Side-chain replacements in a nanobody designed against an acyl carrier protein

The target was an acyl carrier protein from Streptomyces, possibly a single domain of it, with this sequence: MSEITVTTGSQTLDKEELRLLVADILDLDPAEVTDEAHFVDDLDVDSLMALEIAVRLEREYEVKLAEPELASVTSLQSTHALLQDKLQEKA

The starting binder was this nanobody, numbered sequentially along its chain: QVQLQESGGGLVQAGDSLRLSCAASGRTSSISVMGWFRQAPGKEREFVAGIKRFLGTTHYADFVKGRFTISRDNVKNTVYLQMNSLKPEDTAVYYCAAEAYDLSRGGGGLYDYWGQGTQVTVSS

Computed backbone of the complex, before any changes:
Amino acid sequence: MSEITVTTGSQTLDKEELRLLVADILDLDPAEVTDEAHFVDDLDVDSLMALEIAVRLEREYEVKLAEPELASVTSLQSTHALLQDKLQEKA
Amino acid sequence: QVQLQESGGGLVQAGDSLRLSCAASGRTSSISVMGWFRQAPGKEREFVAGIKRFLGTTHYADFVKGRFTISRDNVKNTVYLQMNSLKPEDTAVYYCAAEAYDLSRGGGGLYDYWGQGTQVTVSS
Repeated sequence: MSEITVTTGSQTLDKEELRLLVADILDLDPAEVTDEAHFVDDLDVDSLMALEIAVRLEREYEVKLAEPELASVTSLQSTHALLQDKLQEKA
Repeated sequence: QVQLQESGGGLVQAGDSLRLSCAASGRTSSISVMGWFRQAPGKEREFVAGIKRFLGTTHYADFVKGRFTISRDNVKNTVYLQMNSLKPEDTAVYYCAAEAYDLSRGGGGLYDYWGQGTQVTVSS
């Protein structure tokens, strides 16, 4: 039976990687996903896209986003802050 | 959709170090995990090391025993395998591999993209 050594730690979440992830889901240029751009109002995110963002975030960052927390998934900046808080809770 | 190109292989002496690189291109934003596998002649391909792109957590096979280190460069879409204290049994073709996110397939443990491999030969 093989053992796999896992290294985990409290790290600052890379906002630029998050920008690329969001831009990919939305099929946008990363430059269009500015820190303050509102997903719904500025980037035309609809309910299916919003779900896709949430599912991808939960998968890639290994977090669970409760219904009240989903209200913070509205811009790159607010999403980054939410995920940073969630990851620090696990530290 | 994603292309992987390894570099850095070669012939070295036991105890030497090598650093392998793997540059990803194409739709790299879909990549969730990158890793290294190796295949020695007559053996099955085996996992060496992996790194989760967004969390940065790393995983190593037991035979690594702290000799190898995987790392990534966020800007260049490149992962590295630093191999120290090389042994003749480390002789193999080393493959870069990547797992892409795919909502329809679930996920986890499936490496969808593979490089062509780079030869590492460690002489005694």

Every structure and change in binding described here was predicted by computation, and none was measured.

In round one, p.Phe54Tyr/p.His59Arg produced weaker predicted binding. In the binder's CDR2, Tyr54 lay against target Glu17, Leu21, Glu60 and Tyr61, just as phenylalanine had. His59 had rested on target Val6, whereas arginine found no lasting partner. Either that lost contact or the added hydroxyl could have been responsible, and the starting design remained the parent sequence.

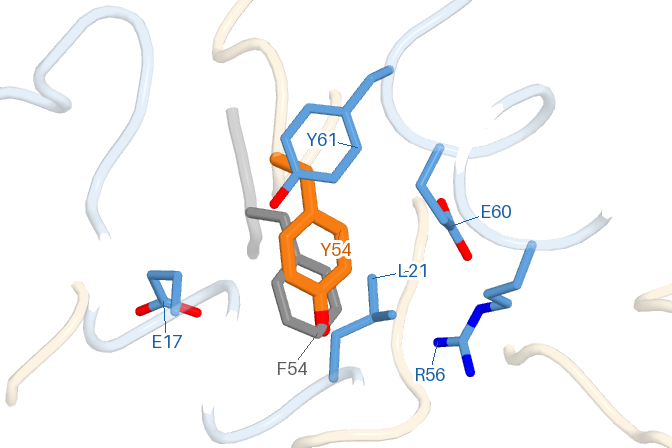
Binder p.Phe54Tyr near target Glu17, Leu21, Glu60 and Tyr61, with the old side chain gray, the new one orange and target residues blue. Each close-up shows one of several predicted models, with close polar atoms joined by dashes; a bond that most other predictions lack is treated as absent in the text.

Round two, p.Phe54Leu/p.Tyr101Phe, was classified as strongly affinity-reducing in the prediction. The binder could no longer be placed reliably on the target. Leucine removed the flat ring at position 54, while phenylalanine removed the hydroxyl from CDR3 Tyr101, which had lain against target Arg56 and Arg59. Even chemically modest replacements could therefore be costly together.

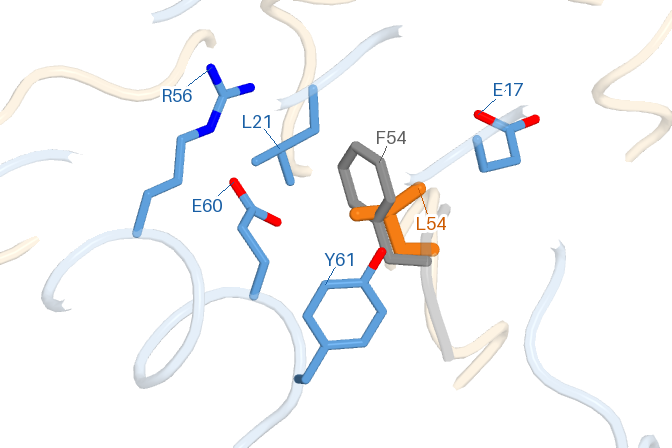
Binder p.Phe54Leu near target Glu17, Leu21, Glu60 and Tyr61.

Given p.Ser30Thr/p.Leu55Tyr in round three, the binder was expected to bind far worse, and its position became uncertain. Ser30 in CDR1 had only grazed target Asp24 and Arg56, but Leu55 in CDR2 had nestled against target Tyr61, Glu62 and Leu87. A larger, more polar side chain may have fitted that site poorly.

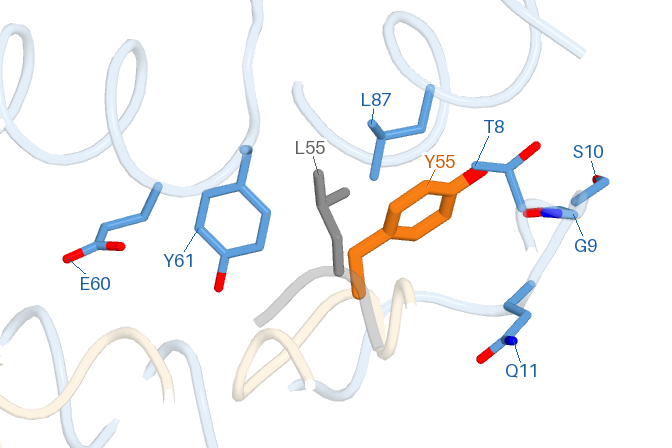
Binder p.Leu55Tyr, overlaid on the parent's pose, near target Ser10, Tyr61 and Leu87.

The complex with p.Ser32Tyr/p.Arg53Val, in round four, was predicted to be much looser than with the parent sequence. No dependable arrangement emerged. Binder Ser32 had hydrogen-bonded to target Glu60, and binder Arg53 had formed a salt bridge with target Glu17. Tyrosine is far bulkier than serine and valine is uncharged, so both interactions were put at risk.

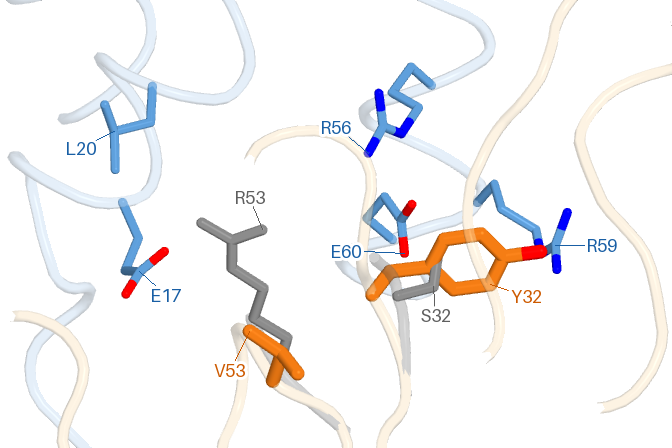
Binder p.Ser32Tyr/p.Arg53Val, overlaid on the parent's pose, near target Glu17, Arg59 and Glu60.

In round five, the binder bearing p.Ser30Trp/p.Phe54Lys badly underperformed the parent sequence in predicted binding. The model gave it no trustworthy position. Lysine might seem suited to target Glu17 and Glu60, but it could not supply the ring that had also covered Leu21 and Tyr61. The bulk of tryptophan at binder position 30 may have added to the difficulty.

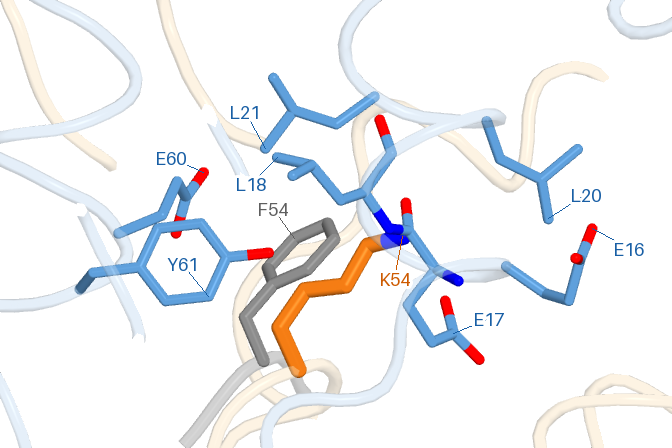
Binder p.Phe54Lys, overlaid on the parent's pose, near target Glu17, Leu21, Glu60 and Tyr61.

The outcome of p.Lys52Arg/p.Tyr101Lys in round six was a large predicted loss of binding. The geometry of the complex was left unresolved. Arginine preserved the charge with which binder Lys52 had paired with target Glu62. Lysine at 101, however, put a positive charge where a ring had met target Arg56 and Arg59, making repulsion a plausible cause.

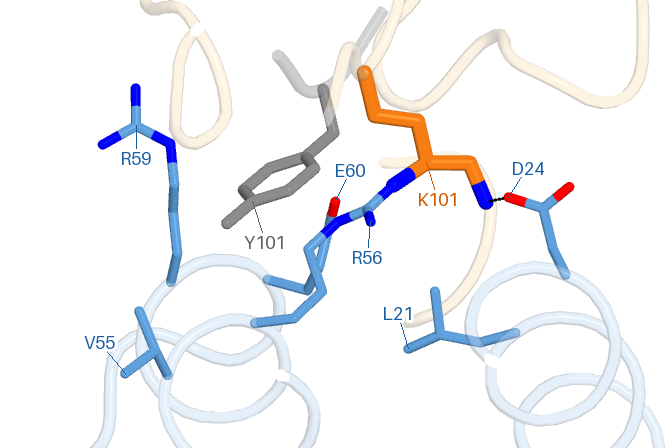
Binder p.Tyr101Lys near target Val55, Arg56 and Arg59.

In round seven, p.Ser30Arg/p.Leu103Phe produced tighter predicted binding. Binder Arg30 reached target Asp24 and formed a salt bridge where serine had scarcely made contact. In CDR3, Leu103 had merely brushed target Val55, whereas the broader phenylalanine lay against both Glu52 and Val55. Either new interaction could have outweighed the approach of binder Arg53 to the similarly charged target Arg56. This variant became the parent sequence.

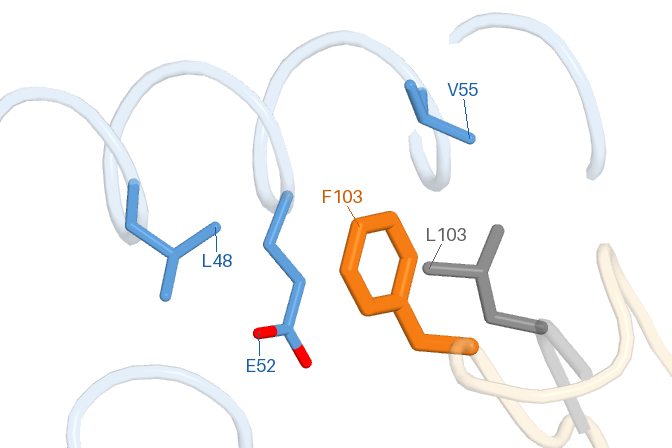
Binder p.Leu103Phe near target Leu48, Glu52 and Val55.

Round eight, p.Arg53Val/p.Phe103Leu, was classified as affinity-reducing in the prediction. Binder Val53 lost the salt bridge to target Glu17, and the restored Leu103 only skimmed target Glu52. Removing the positive charge near target Arg56 evidently did not compensate for these losses, and the parent sequence was retained.

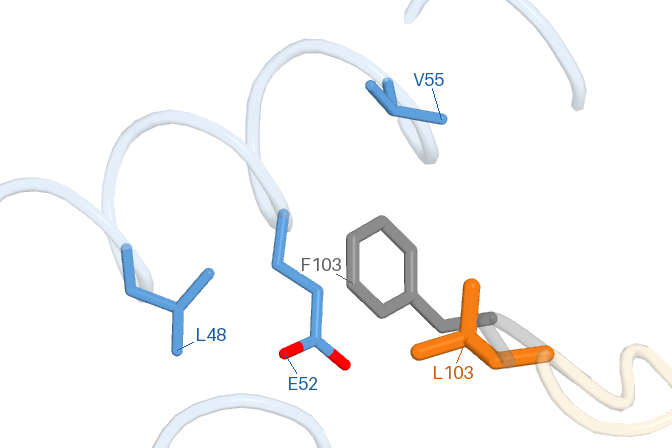
Binder p.Phe103Leu near target Leu48, Glu52 and Val55.

With p.Arg53Lys/p.Gly108Ala in round nine, the binder was expected to bind worse. Despite keeping the charge, binder Lys53 hardly reached target Glu17, suggesting that arginine's length and broad charged end mattered. In CDR3, Ala108 lost the backbone hydrogen bond that glycine had made to target Arg59. Binder Gly107 took over that bond and binder Ser29 settled against target Leu20, apparently without making up the difference.

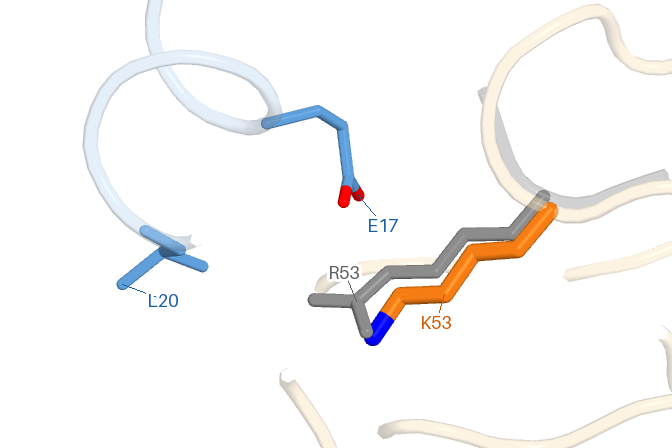
Binder p.Arg53Lys near target Glu17 and Leu20.

The complex with p.Arg30Asn/p.Phe54Arg, in round ten, was predicted to be far looser than with the parent sequence. The binder had no credible placement. Asparagine could not reproduce its salt bridge to target Asp24, and arginine, like lysine earlier, put a flexible charged side chain on the partly hydrophobic patch around target Leu21 and Tyr61.

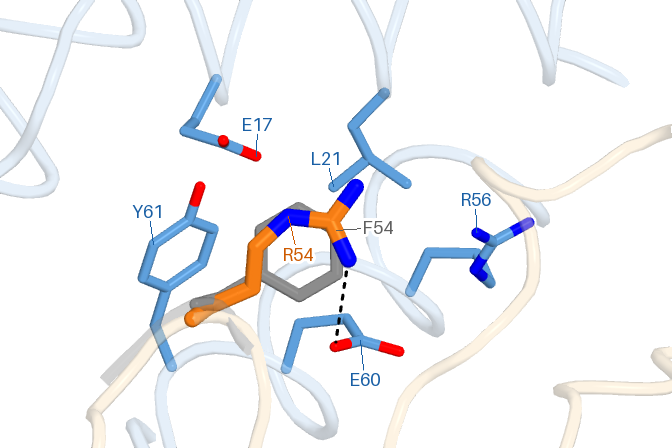
Binder p.Phe54Arg near target Glu17, Leu21, Glu60 and Tyr61.

In round eleven, the binder bearing p.Leu55Asn/p.Phe103Arg fell far below the parent sequence in predicted binding. Its orientation could not be established. Both replacements made a hydrophobic binder residue polar, one facing target Tyr61 and Leu87, the other target Glu52 and Val55. Any attraction between arginine and Glu52 was presumably too little to repay the lost nonpolar surface.

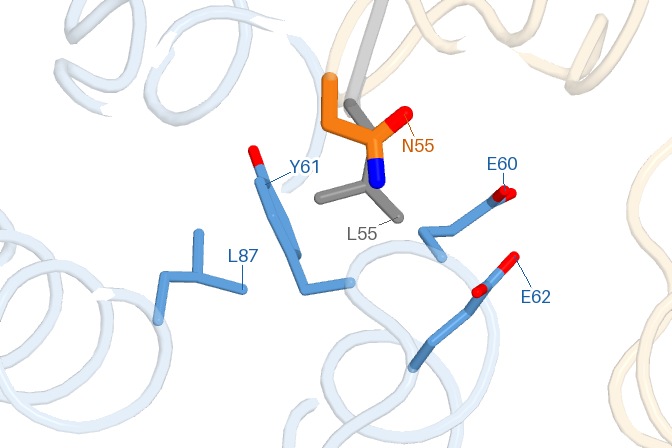
Binder p.Leu55Asn, overlaid on the parent's pose, near target Tyr61, Glu62 and Leu87.

The outcome of p.Gly56Met/p.Thr58Gln in round twelve was a large predicted gain in binding. The contacts did not explain it well. In CDR2, Gly56 had grazed target Thr8 and Gly9, and methionine held no consistent contact. Thr58 had hydrogen-bonded to the backbone of target Val6, whereas glutamine only brushed the strand from Thr5 to Thr7. Binder framework residue Asn74 did gain a hydrogen bond to target Glu17. Both replacements entered the parent sequence.

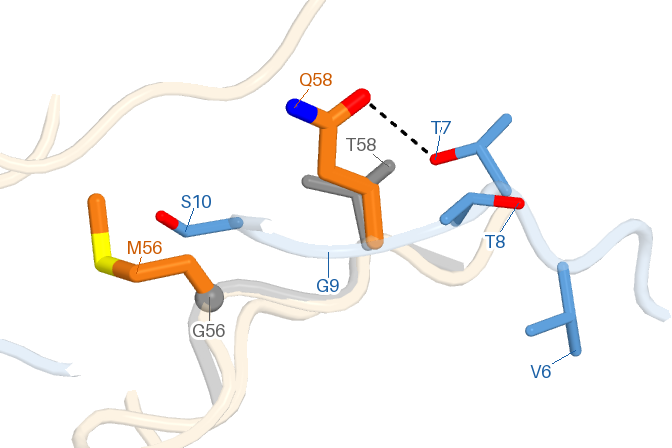
Binder p.Gly56Met/p.Thr58Gln beside the target segment from Val6 to Ser10.

In round thirteen, p.Arg30Gln/p.Ser32His produced much weaker predicted binding. Binder Gln30 shed a positive charge near target Arg56 but reduced the salt bridge with Asp24 to a hydrogen bond. Binder His32 kept the bond to target Glu60 and pressed against Arg59 and Glu60. Binder Phe47 also met target Glu3, and the Gly106 backbone bonded to target Arg59. Added contacts thus did not ensure improvement, perhaps because the charge pair mattered more or histidine crowded its site.

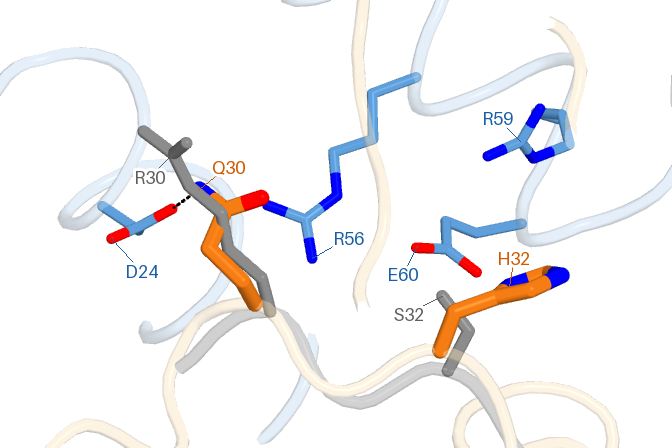
Binder p.Arg30Gln/p.Ser32His near target Asp24, Arg56, Arg59 and Glu60.

Round fourteen, p.Ser32Trp/p.Phe103Tyr, was classified as strongly affinity-reducing in the prediction. No convincing complex was obtained. Tryptophan was probably too large for the place where binder Ser32 had bonded to target Glu60, although the hydroxyl added to the binder's ring beside target Glu52 and Val55 could not be cleared of blame.

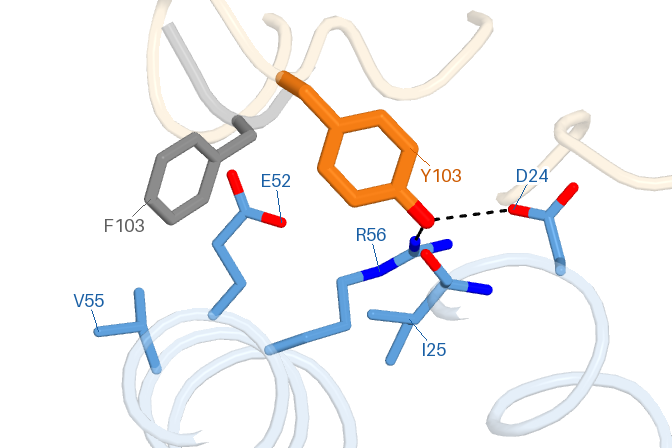
Binder p.Phe103Tyr near target Glu52, Val55 and Arg56.

Given p.Lys52Arg/p.His59Thr in round fifteen, the binder was expected to bind about as well as before. Binder Arg52 maintained the packing and salt bridge with target Glu62 and added a hydrogen bond to the backbone of target Arg59. Binder His59, by now only lightly touching target Ile4 and Thr5, gave way to a threonine resting on Glu3. The parent sequence was kept, but the apparent tolerance of Arg52 cast further suspicion on Lys101 in round six.

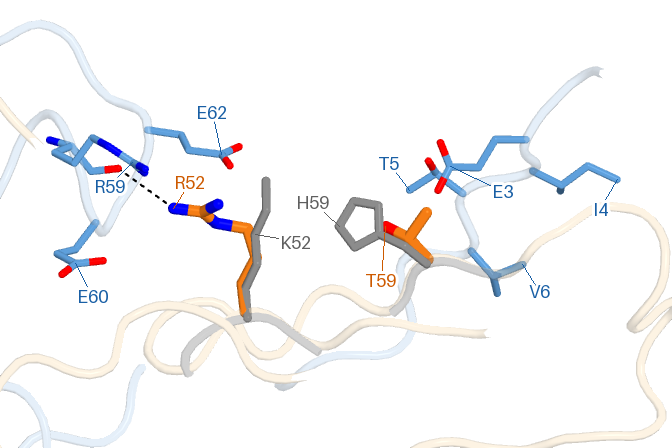
Binder p.Lys52Arg/p.His59Thr near target Glu3, Ile4, Arg59 and Glu62.

The complex with p.His59Gln/p.Tyr101Trp, in round sixteen, was predicted to be tighter than with the parent sequence. Binder Gln59 packed against target Ile4, which histidine had only grazed. Trp101 kept tyrosine's contacts with target Arg56 and Arg59, extended to Val55 and hydrogen-bonded to Glu52, consistent with its larger ring and its NH donor. Elsewhere, binder Gln58 gained a backbone hydrogen bond to target Thr7, Phe103 reached target Leu51, and Arg30 no longer lay close to target Arg56. The pair was carried forward, with the credit undivided.

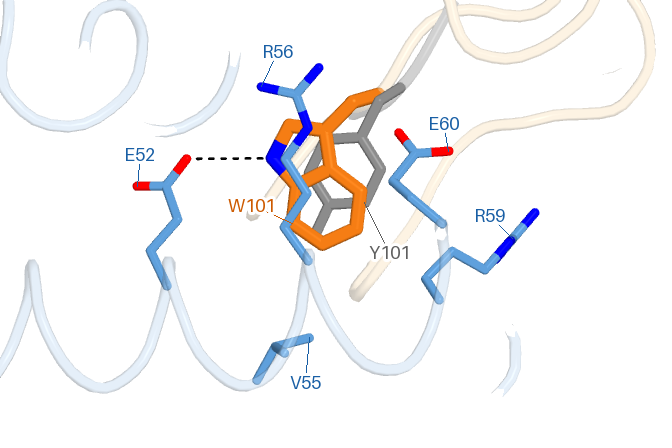
Binder p.Tyr101Trp near target Glu52, Val55, Arg56 and Arg59.

In round seventeen, the binder bearing p.Arg30Gly/p.Thr57Ile underperformed the parent sequence in predicted binding. Glycine gave up the salt bridge to target Asp24, though binder Arg27 stepped in to form one. In CDR2, Thr57 had rested on target Gly9, while isoleucine made only glancing contact with Val6. The substitute charge pair may have softened the loss.

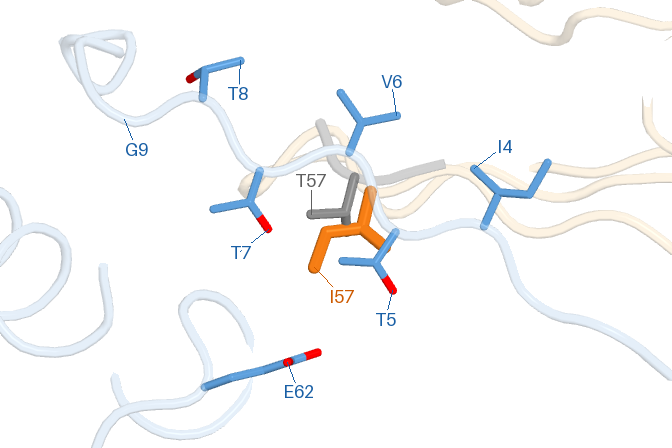
Binder p.Thr57Ile near target Val6, Thr7, Thr8 and Gly9.

The outcome of p.Ser32Ile/p.Phe54Leu in round eighteen was a large predicted loss of binding. Binder Ile32 lay against target Arg59 and Glu60 but could not make serine's hydrogen bond, and Leu54 no longer reached target Leu21. Binder Ser29 also lost its hold on target Asp24, and Gln58 lost a bond to target Thr7. New packing of binder Arg30 on Asp24 and a salt bridge from binder Arg53 to Glu60 seemed insufficient compensation.

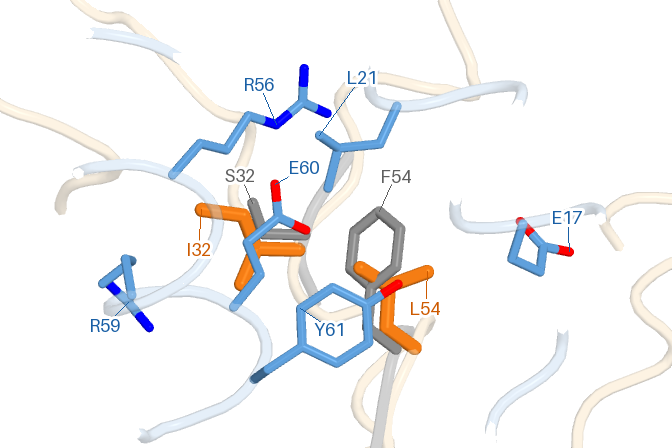
Binder p.Ser32Ile/p.Phe54Leu near target Glu17, Leu21, Arg59, Glu60 and Tyr61.

The best design overall came from round sixteen and carried p.Ser30Arg/p.Gly56Met/p.Thr58Gln/p.His59Gln/p.Tyr101Trp/p.Leu103Phe. It was predicted to bind far better than the starting design, with a confidently modelled interface.

Its sequence was: QVQLQESGGGLVQAGDSLRLSCAASGRTSRISVMGWFRQAPGKEREFVAGIKRFLMTQQYADFVKGRFTISRDNVKNTVYLQMNSLKPEDTAVYYCAAEAWDFSRGGGGLYDYWGQGTQVTVSS

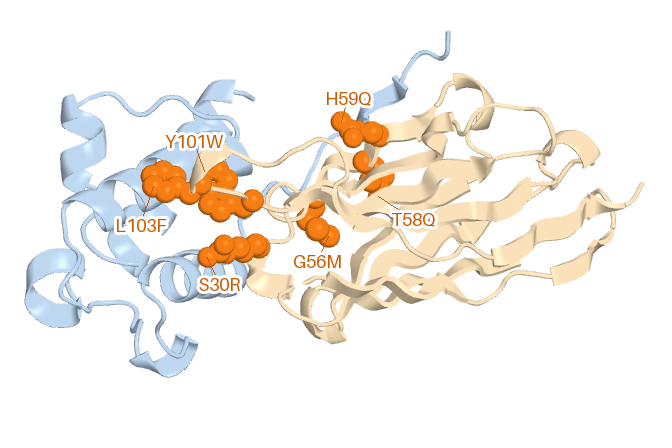
The final complex, with the target pale blue, the binder pale orange and side chains differing from the start as orange spheres.

Because replacements were always paired, the preferences of single positions remained inferences. The predictions favored hydrophobic and aromatic binder residues on the target's helical surface: Phe54 over Leu21 and Tyr61, Leu55 beside Tyr61, Trp101 across Val55, Arg56 and Arg59, and Phe103 on Leu51, Glu52 and Val55. Around these they favored complementary charges, with binder Arg30 facing target Asp24, Arg53 facing Glu17, lysine or arginine at 52 facing Glu62, and Glu99, which was never varied, facing Arg59.

They also favored a small hydrogen-bonding serine at binder position 32 opposite target Glu60, and glycine at 108 beside target Arg59. Binder residues 58, 60 and 62 made backbone hydrogen bonds with target Thr7, Thr5 and Glu3, and the best design had glutamines at 58 and 59 along this stretch, with Met56 nearby in an unexplained role. The predictions argued against enlarging Ser32, replacing Phe54 or Leu55, giving up Arg30 or Arg53, and putting a positive charge at 101 or 103.